# Designing a minibinder against an EspG family protein

Target, an EspG family protein: MSNTPMAASPLTRAVLEIDEYASGLGWDQPARLFALVDTARLRSQEPSLANQLGLQDEPETTGLTPIEQDEVPTDKPLDEFLATIAWPAAVVGCALTVERLMLPPSAEAQVPQGLSGAKLTKWVAAHPDRQEVRMTVGVLRDGTRDSAVRLREKDASTEVLTGAGLVPGLAEALSATFAE

Starting binder: SLEDFESREEYARFLIEEAKRAAREGDKFGMKQYAFEAYALFKENEETLSEEERELERELREFAKENGLESELEIVEMLLSGRMYSPFGRIPFN

The two are predicted to dock like this:
Amino acid sequence: MSNTPMAASPLTRAVLEIDEYASGLGWDQPARLFALVDTARLRSQEPSLANQLGLQDEPETTGLTPIEQDEVPTDKPLDEFLATIAWPAAVVGCALTVERLMLPPSAEAQVPQGLSGAKLTKWVAAHPDRQEVRMTVGVLRDGTRDSAVRLREKDASTEVLTGAGLVPGLAEALSATFAE
Amino acid sequence: SLEDFESREEYARFLIEEAKRAAREGDKFGMKQYAFEAYALFKENEETLSEEERELERELREFAKENGLESELEIVEMLLSGRMYSPFGRIPFN
């Protein structure tokens, strides 16, 4: 059961919805990118799509509908891919879910020089201080942001961390997709 | 946000007071969001904190202990200061 209060912002609700969706798919998943569109505008301007998504006849509230985009490439850095993204005006925000391994700063000095690719991943994955996380970050054109961070070792909805400032680098990269 | 306040100290104080208010009202999401934002502010600026801001940081740490947030702040620190690595190339999950 989600800990989201009924008064949570539309962005917060969308971020947590995406986190729960990703949770249902399990771990070891590629990154997924979502457009965020105003649910009421989607119903009025794209009624066929809104019907496919089950949005007709919902109570009138302010809300955002996440629409999953084409596959995020796995053969290039995520920030390089995000730099190619531009959104039509109807898209009021976007969100991304992505898995990462983390090391605390105290462990970073131990990383052998010259490791890359699968060898680096294997070394980090074997480190006792690593964390395995899924980060779900959402941003709106107006500059608001939110994030949810799920730990593989504490993979329960009650343990998900939330906050606007938890993943600032990814939030900035997503915000940059609206920079035109 | 910080730009809406006359100083970083005033913003930090606001965040901590809002976290405390949210805790009293049973708003766990709001409490954590304000607390984590305050923590991020102190961490981002740790080399330049005034004595007043260090006292606020101590107050935040006491608040976190009282509300069971210490382990979560440790994860937040890793998110803000740690290094992230792609899991690409890992053995499949089975």
């Amino acid at each position: 059961m989600s800990n989201t209060p009924m008064a949570a912002s539309p962005l917060t609700r969308a971020v947590l919805e995406i986190d729960e969706y990703a949770s249902g798919l399990g771990w070891d998943q590629p990154a997924r990118l979502f457009a965020l569109v105003d649910t009421a505008r989607l119903r009025s301007q794209e009624p066929s799509l809104a019907n496919q998504l089950g949005l007709q006849d919902e109570p009138e509230t302010t809300g955002l509908t996440p629409i999953e985009q084409d596959e995020v490439p796995t053969d290039k850095p995520l920030d390089e891919f995000l730099a190619t993204i531009a959104w039509p005006a109807a898209v009021v925000g976007c969100a991304l879910t992505v898995e990462r391994l983390m090391l605390p700063p105290s462990a970073e000095a131990q990383v052998p020089q010259g490791l890359s690719g699968a060898k680096l991943t294997k070394w980090v994955a074997a480190h006792p201080d690593r964390q395995e996380v899924r980060m779900t970050v959402g941003v709106l054109r107006d500059g608001t942001r939110d994030s949810a961070v799920r730990l593989r070792e504490k993979d329960a909805s009650t343990e998900v961390l939330t906050g606007a400032g938890l993943v600032p680098g990814l939030a900035e990269a997503l915000s940059a997709t609206f920079a035109e | 946000s910080l730009e809406d306040f006359e100083s970083r100290e005033e913003y930090a104080r606001f965040l901590i007071e809002e976290a405390k208010r949210a805790a009293r009202e049973g708003d766990k999401f709001g409490m954590k969001q304000y607390a984590f934002e305050a923590y991020a502010l102190f961490k981002e600026n740790e080399e330049t904190l005034s004595e007043e801001e260090r006292e606020l940081e101590r107050e935040l740490r006491e608040f976190a202990k009282e509300n069971g947030l210490e382990s979560e702040l440790e994860i937040v620190e890793m998110l803000l200061s740690g290094r992230m690595y792609s899991p690409f190339g890992r053995i499949p999950f089975n």

Every structure and every effect on binding described here is computed rather than measured.

## Binder helices 2 and 4

Problem: Binder E37 (helix 2) grazes target G165, and binder V76 (helix 4) rests on target L166. How do E37->N and V76->E together change affinity?

Solution: They are predicted to lower it, so the starting binder remains the reference, the best design so far. The binder shifts, with N37 making no lasting contact and E76 only brushing target L161. Placing a charge against leucine is plausibly costly, although neither replacement is tested alone.

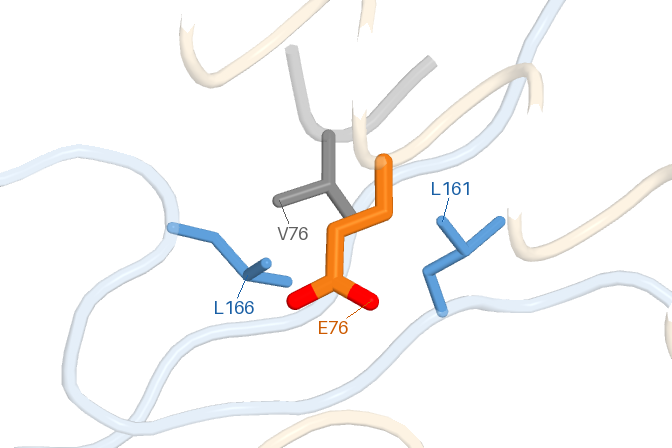
V76->E near target L161 and L166, with the old side chain gray, the new one orange and target residues blue. Throughout, dashed lines are the polar contacts of just the one model drawn; the discussion ignores those that don't recur across predictions.

Problem: Binder K32, in helix 2, has no stable target contact. Does K32->R make the binder stickier?

Solution: Yes, it is predicted to be stickier, and this design becomes the reference. R32 hydrogen-bonds to the backbone of target V160, while binder E72 leaves target L161. Arginine's longer reach and extra donors probably suit this stretch of backbone.

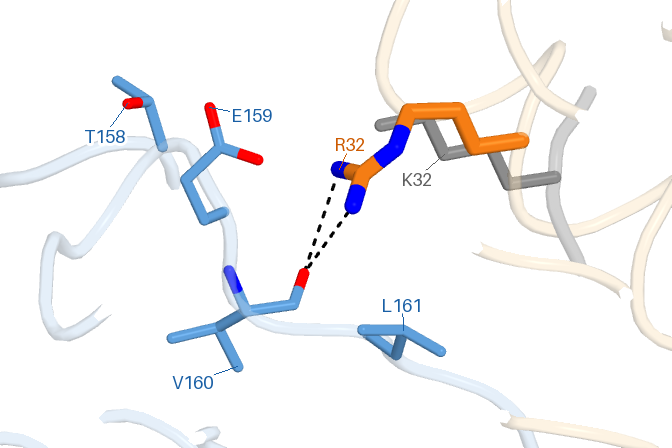
K32->R beside target T158, E159, V160 and L161.

Problem: Binder E72, in helix 4, sits near another negative charge, target E159. Does E72->R outperform the reference at binding?

Solution: No, it is expected to underperform, and E72 stays. R72 forms a salt bridge with target E159, but binder R32 loses its bond to target V160. The two arginines may compete for the same patch, outweighing the new attraction.

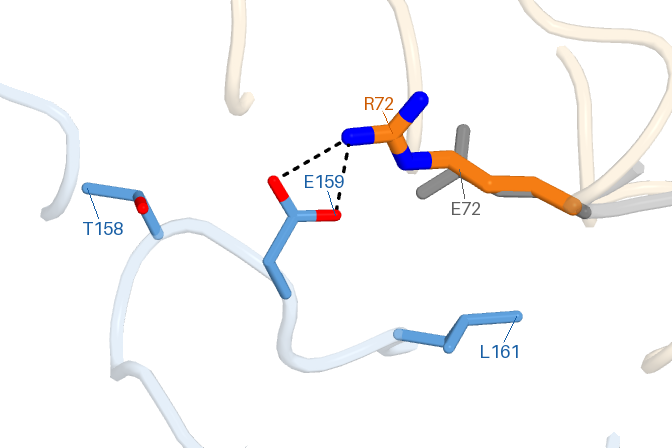
E72->R beside target T158, E159 and L161.

## The binder strand and its neighboring helix

Problem: In the binder strand, R83 and Y85 pair backbone to backbone with target L103 and L101, respectively. R83 also contacts target E108, while Y85 nestles among target L101, L103, L120 and V124. True or false: R83->E with Y85->Q would favor binding.

Solution: False; the pair is predicted to disfavor binding strongly and is dropped. The binder moves and both backbone pairings disappear. E83 now meets target P168 and G169, Q85 lies against target E108, and binder M84 leaves target R100 and M102. Losing the aromatic ring, reversing a charge near an acidic target residue, or both may unseat the strand.

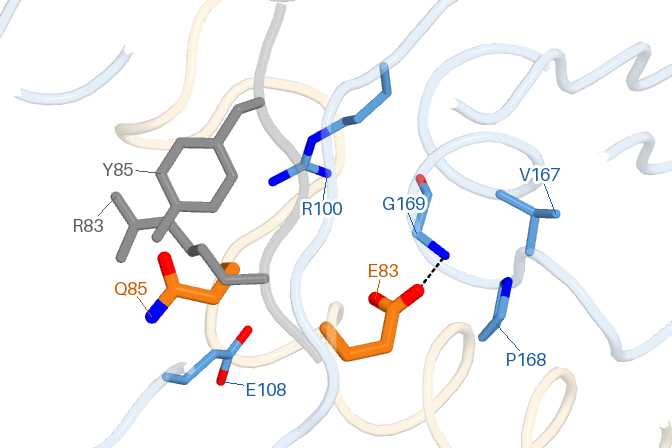
R83->E and Y85->Q near target R100, E108, P168 and G169, with the old binder overlaid on the new pose.

Problem: Binder M78, in helix 4, fits against target M102, L103, P104 and Q131. How does M78->A change affinity?

Solution: It lowers predicted affinity, so M78 stays. Of those partners, A78 keeps only target M102, and nearby packing rearranges. A methyl group is probably too small to fill this largely nonpolar site.

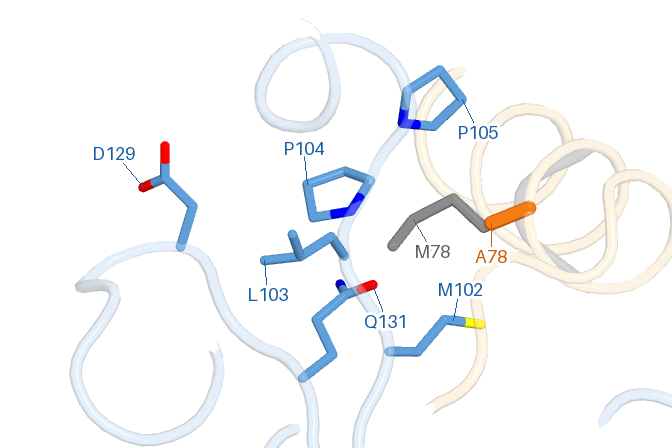
M78->A among target M102, L103, P104 and Q131.

## Helix 2 and the loop beyond the strand

Problem: Binder Q33, in helix 2, hydrogen-bonds to target T162, and binder loop residue R90 skims target T74. Do Q33->R and R90->I make the binder stickier?

Solution: Yes, the design is computed to be stickier, and both replacements enter the reference. R33 retains the hydrogen bond, leans on target T162 and adds a salt bridge with target D146. I90 settles against target T74. The charge pairing is an appealing explanation, but the two contributions cannot be separated.

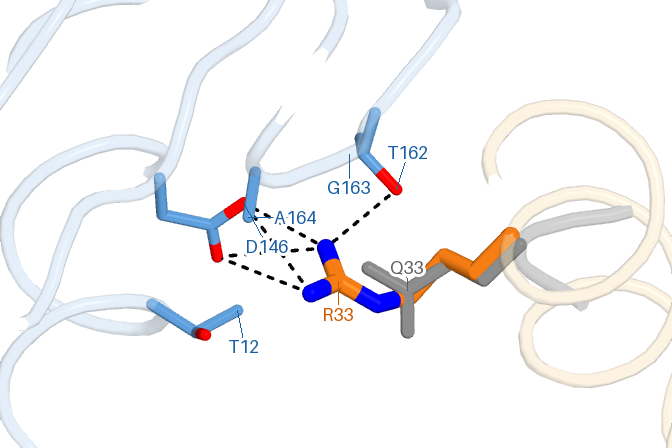
Q33->R near target D146, T162 and G163.

Problem: Binder loop residue P92 makes no lasting target contact. Does P92->E outperform the reference?

Solution: No, they are predicted to perform alike, and P92 stays. E92 finds no partner either, which probably explains why the added charge matters little.

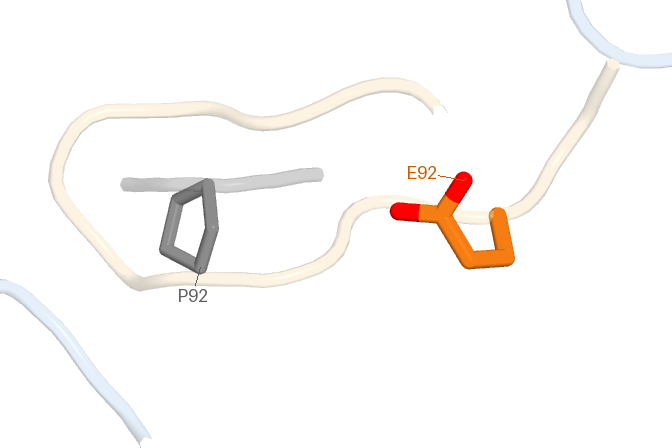
P92->E, with the old binder overlaid on the new pose and no target residue close enough to draw.

Problem: Binder F29, in helix 2, rests against target P5, L16 and T162. True or false: relative to the reference, F29->Y would favor binding.

Solution: False; modelled binding is essentially unaffected, and F29 stays. Y29 keeps target P5 and T162 but loses L16. Its added hydroxyl appears to offer no advantage.

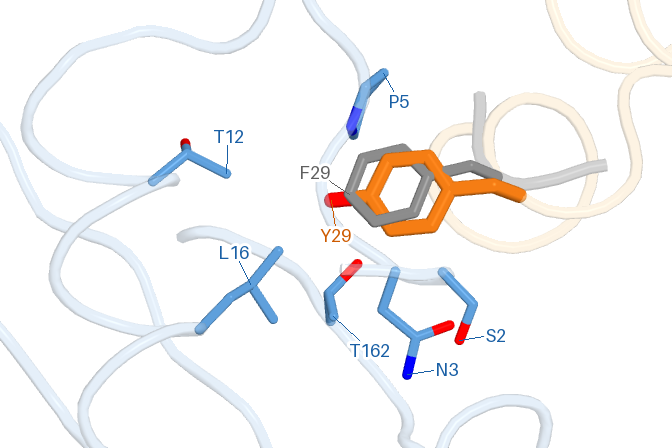
F29->Y near target P5, L16 and T162.

## The end of helix 4

Problem: Binder S81, in helix 4, has no consistent target partner. How does S81->H change affinity?

Solution: It is predicted to raise it, making this design the reference. H81 only grazes target P105, while binder R33 loses its packing against target T162 and binder E37 loses a hydrogen bond to target G165. These contacts do not explain the gain.

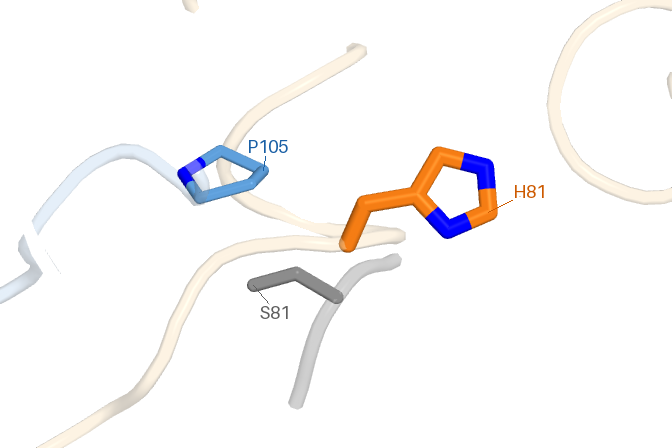
S81->H beside target P105.

Problem: Binder L80, also in helix 4, lies against target P168. Does L80->H make the binder stickier?

Solution: No, it is expected to be about equally sticky, so L80 stays. H80 preserves that contact and hydrogen-bonds to the backbone of target G165. Binder E72 gains a salt bridge with target K154, but binder L79 leaves target M135. The gains and losses may cancel.

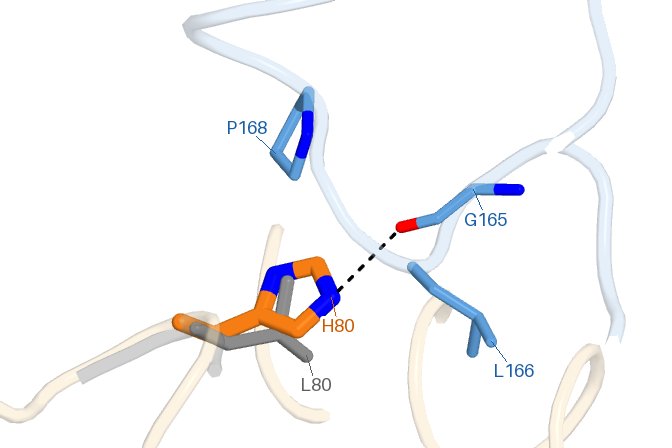
L80->H beside target G165, L166 and P168.

## Helix faces and flanking loops

Problem: Binder loop residue D27 brushes target N3, T4 and M6, and binder F36, in helix 2, rests on target L161. Does D27->E with F36->W outperform the reference?

Solution: No, it is predicted to underperform by a wide margin and is discarded. E27 has no stable contact, while W36 hydrogen-bonds to the backbone of target T162 and covers target G163, G165 and L166. The binder shifts, and its E37 loses target G163 and A164. The larger ring may displace its neighbor, though D27->E could also contribute.

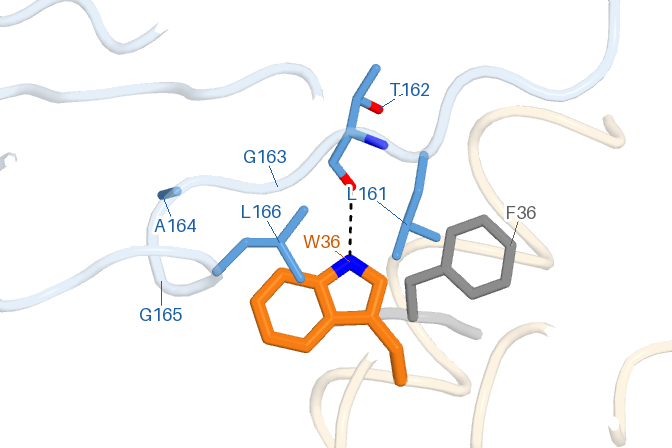
F36->W alongside target L161 through L166.

Problem: In the current reference, binder loop residue I90 no longer holds a steady target contact. True or false: I90->K would favor binding.

Solution: False; computed binding is about the same, and I90 stays. K90 only skims target G117, A118 and T121, suggesting a peripheral position that accepts either a nonpolar or a charged side chain.

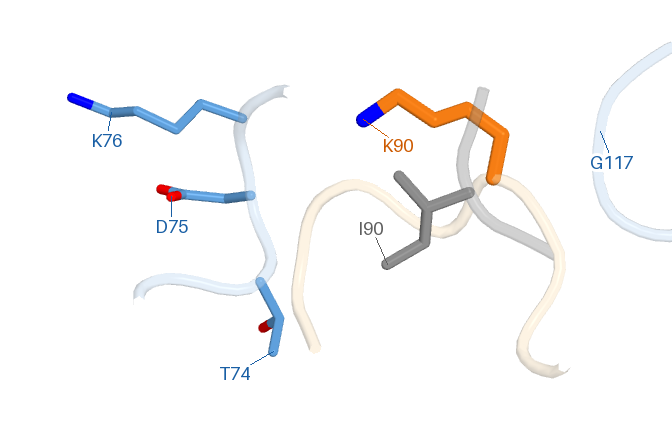
I90->K near target T74, D75, K76 and G117.

Problem: Binder F29 (helix 2) contacts target P5, L16 and T162, and binder I75 (helix 4) fits against target Q131, L151 and L161. How do F29->I and I75->M change affinity?

Solution: They are expected to lower it, and neither is kept. I29 meets only target N3, while M75 keeps both target leucines but loses Q131. Hydrogen bonds from binder R32 to target E159 and binder S71 to target K154 also disappear, although others form. Either change of shape could loosen the fit.

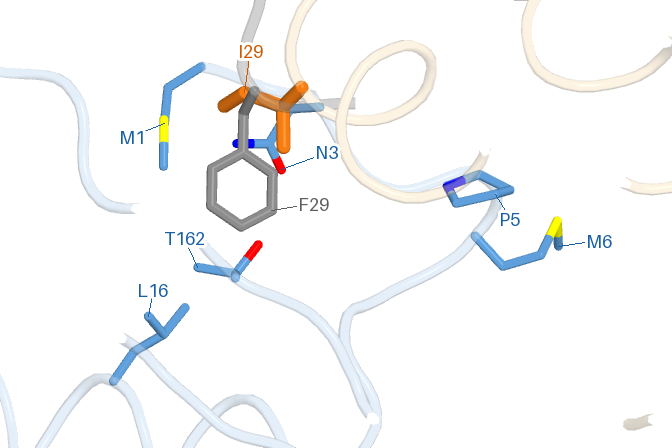
F29->I near target N3, P5, L16 and T162.

Problem: The reference still has its F29 ring against target P5, L16 and T162. Does F29->M make the binder stickier?

Solution: No, it is modelled as about equally sticky, and the reference stands. M29 holds no lasting contact. Elsewhere, binder Y85 gains target E108, and binder R83 loses its pairing with target L103. The ring's packing therefore seems dispensable, unless the rearrangement compensates for it.

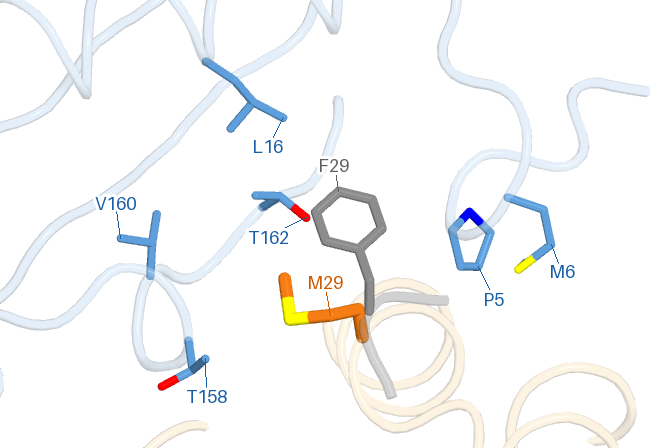
F29->M near target P5, M6, L16 and T162.

Problem: Binder L79, in helix 4, nestles among target M102, M135 and V149, and binder loop residue S86 hydrogen-bonds through its backbone to target T121. Does L79->W with S86->Y outperform the reference?

Solution: No, its predicted binding is far weaker, and both replacements are dropped. The old contacts at both positions persist, with W79 adding target V133 and L166, and Y86 adding target R100. However, the binder moves, and its R32 and E37 lose their bonds to the backbone of target E159 and A164. Extra bulk at either position may pry helix 2 out of place.

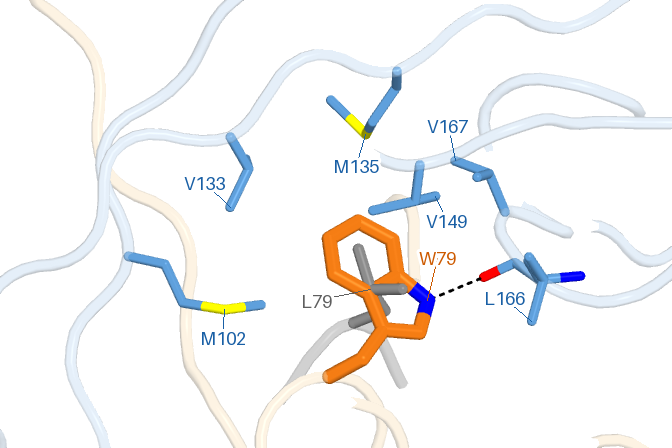
L79->W among target M102, V133, M135, V149 and L166.

## The whole interface

The best design carries K32->R, Q33->R, S81->H and R90->I. It is predicted to bind far better than the starting binder, with a confidently modelled interface.

Final binder: SLEDFESREEYARFLIEEAKRAAREGDKFGMRRYAFEAYALFKENEETLSEEERELERELREFAKENGLESELEIVEMLLHGRMYSPFGIIPFN

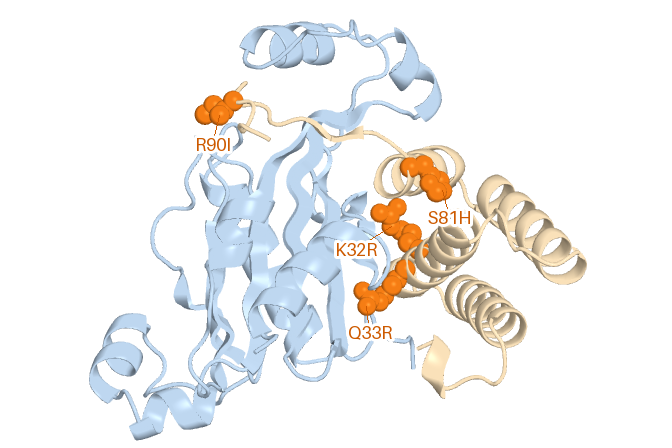
The final complex, with the target pale blue, the binder pale orange and side chains that differ from the start as orange spheres.

The predictions favor a nonpolar face on binder helix 4, where I75, V76, M78 and L79 cover target M102, M135, V149, L151, L161 and L166. Binder position 78 does better with a long side chain than with alanine. Beside this face, the binder strand pairs with the backbone of target L101 and L103, supported by nonpolar M84 and aromatic Y85 of the binder.

On helix 2, the predictions favor arginine at 32 for the backbone of target E159 and V160, and probably at 33 for target D146. Histidine at binder position 81 helps for unclear reasons, while positions 29, 80, 90 and 92 tolerate the single replacements tried.

The predictions argue against arginine at binder position 72 alongside R32. With less certainty, because the replacements come in pairs, they also discourage a charge at 76, disturbing 83 and 85, and tryptophan at 36 or 79. A new contact appears worthwhile mainly when the rest of the binder stays seated.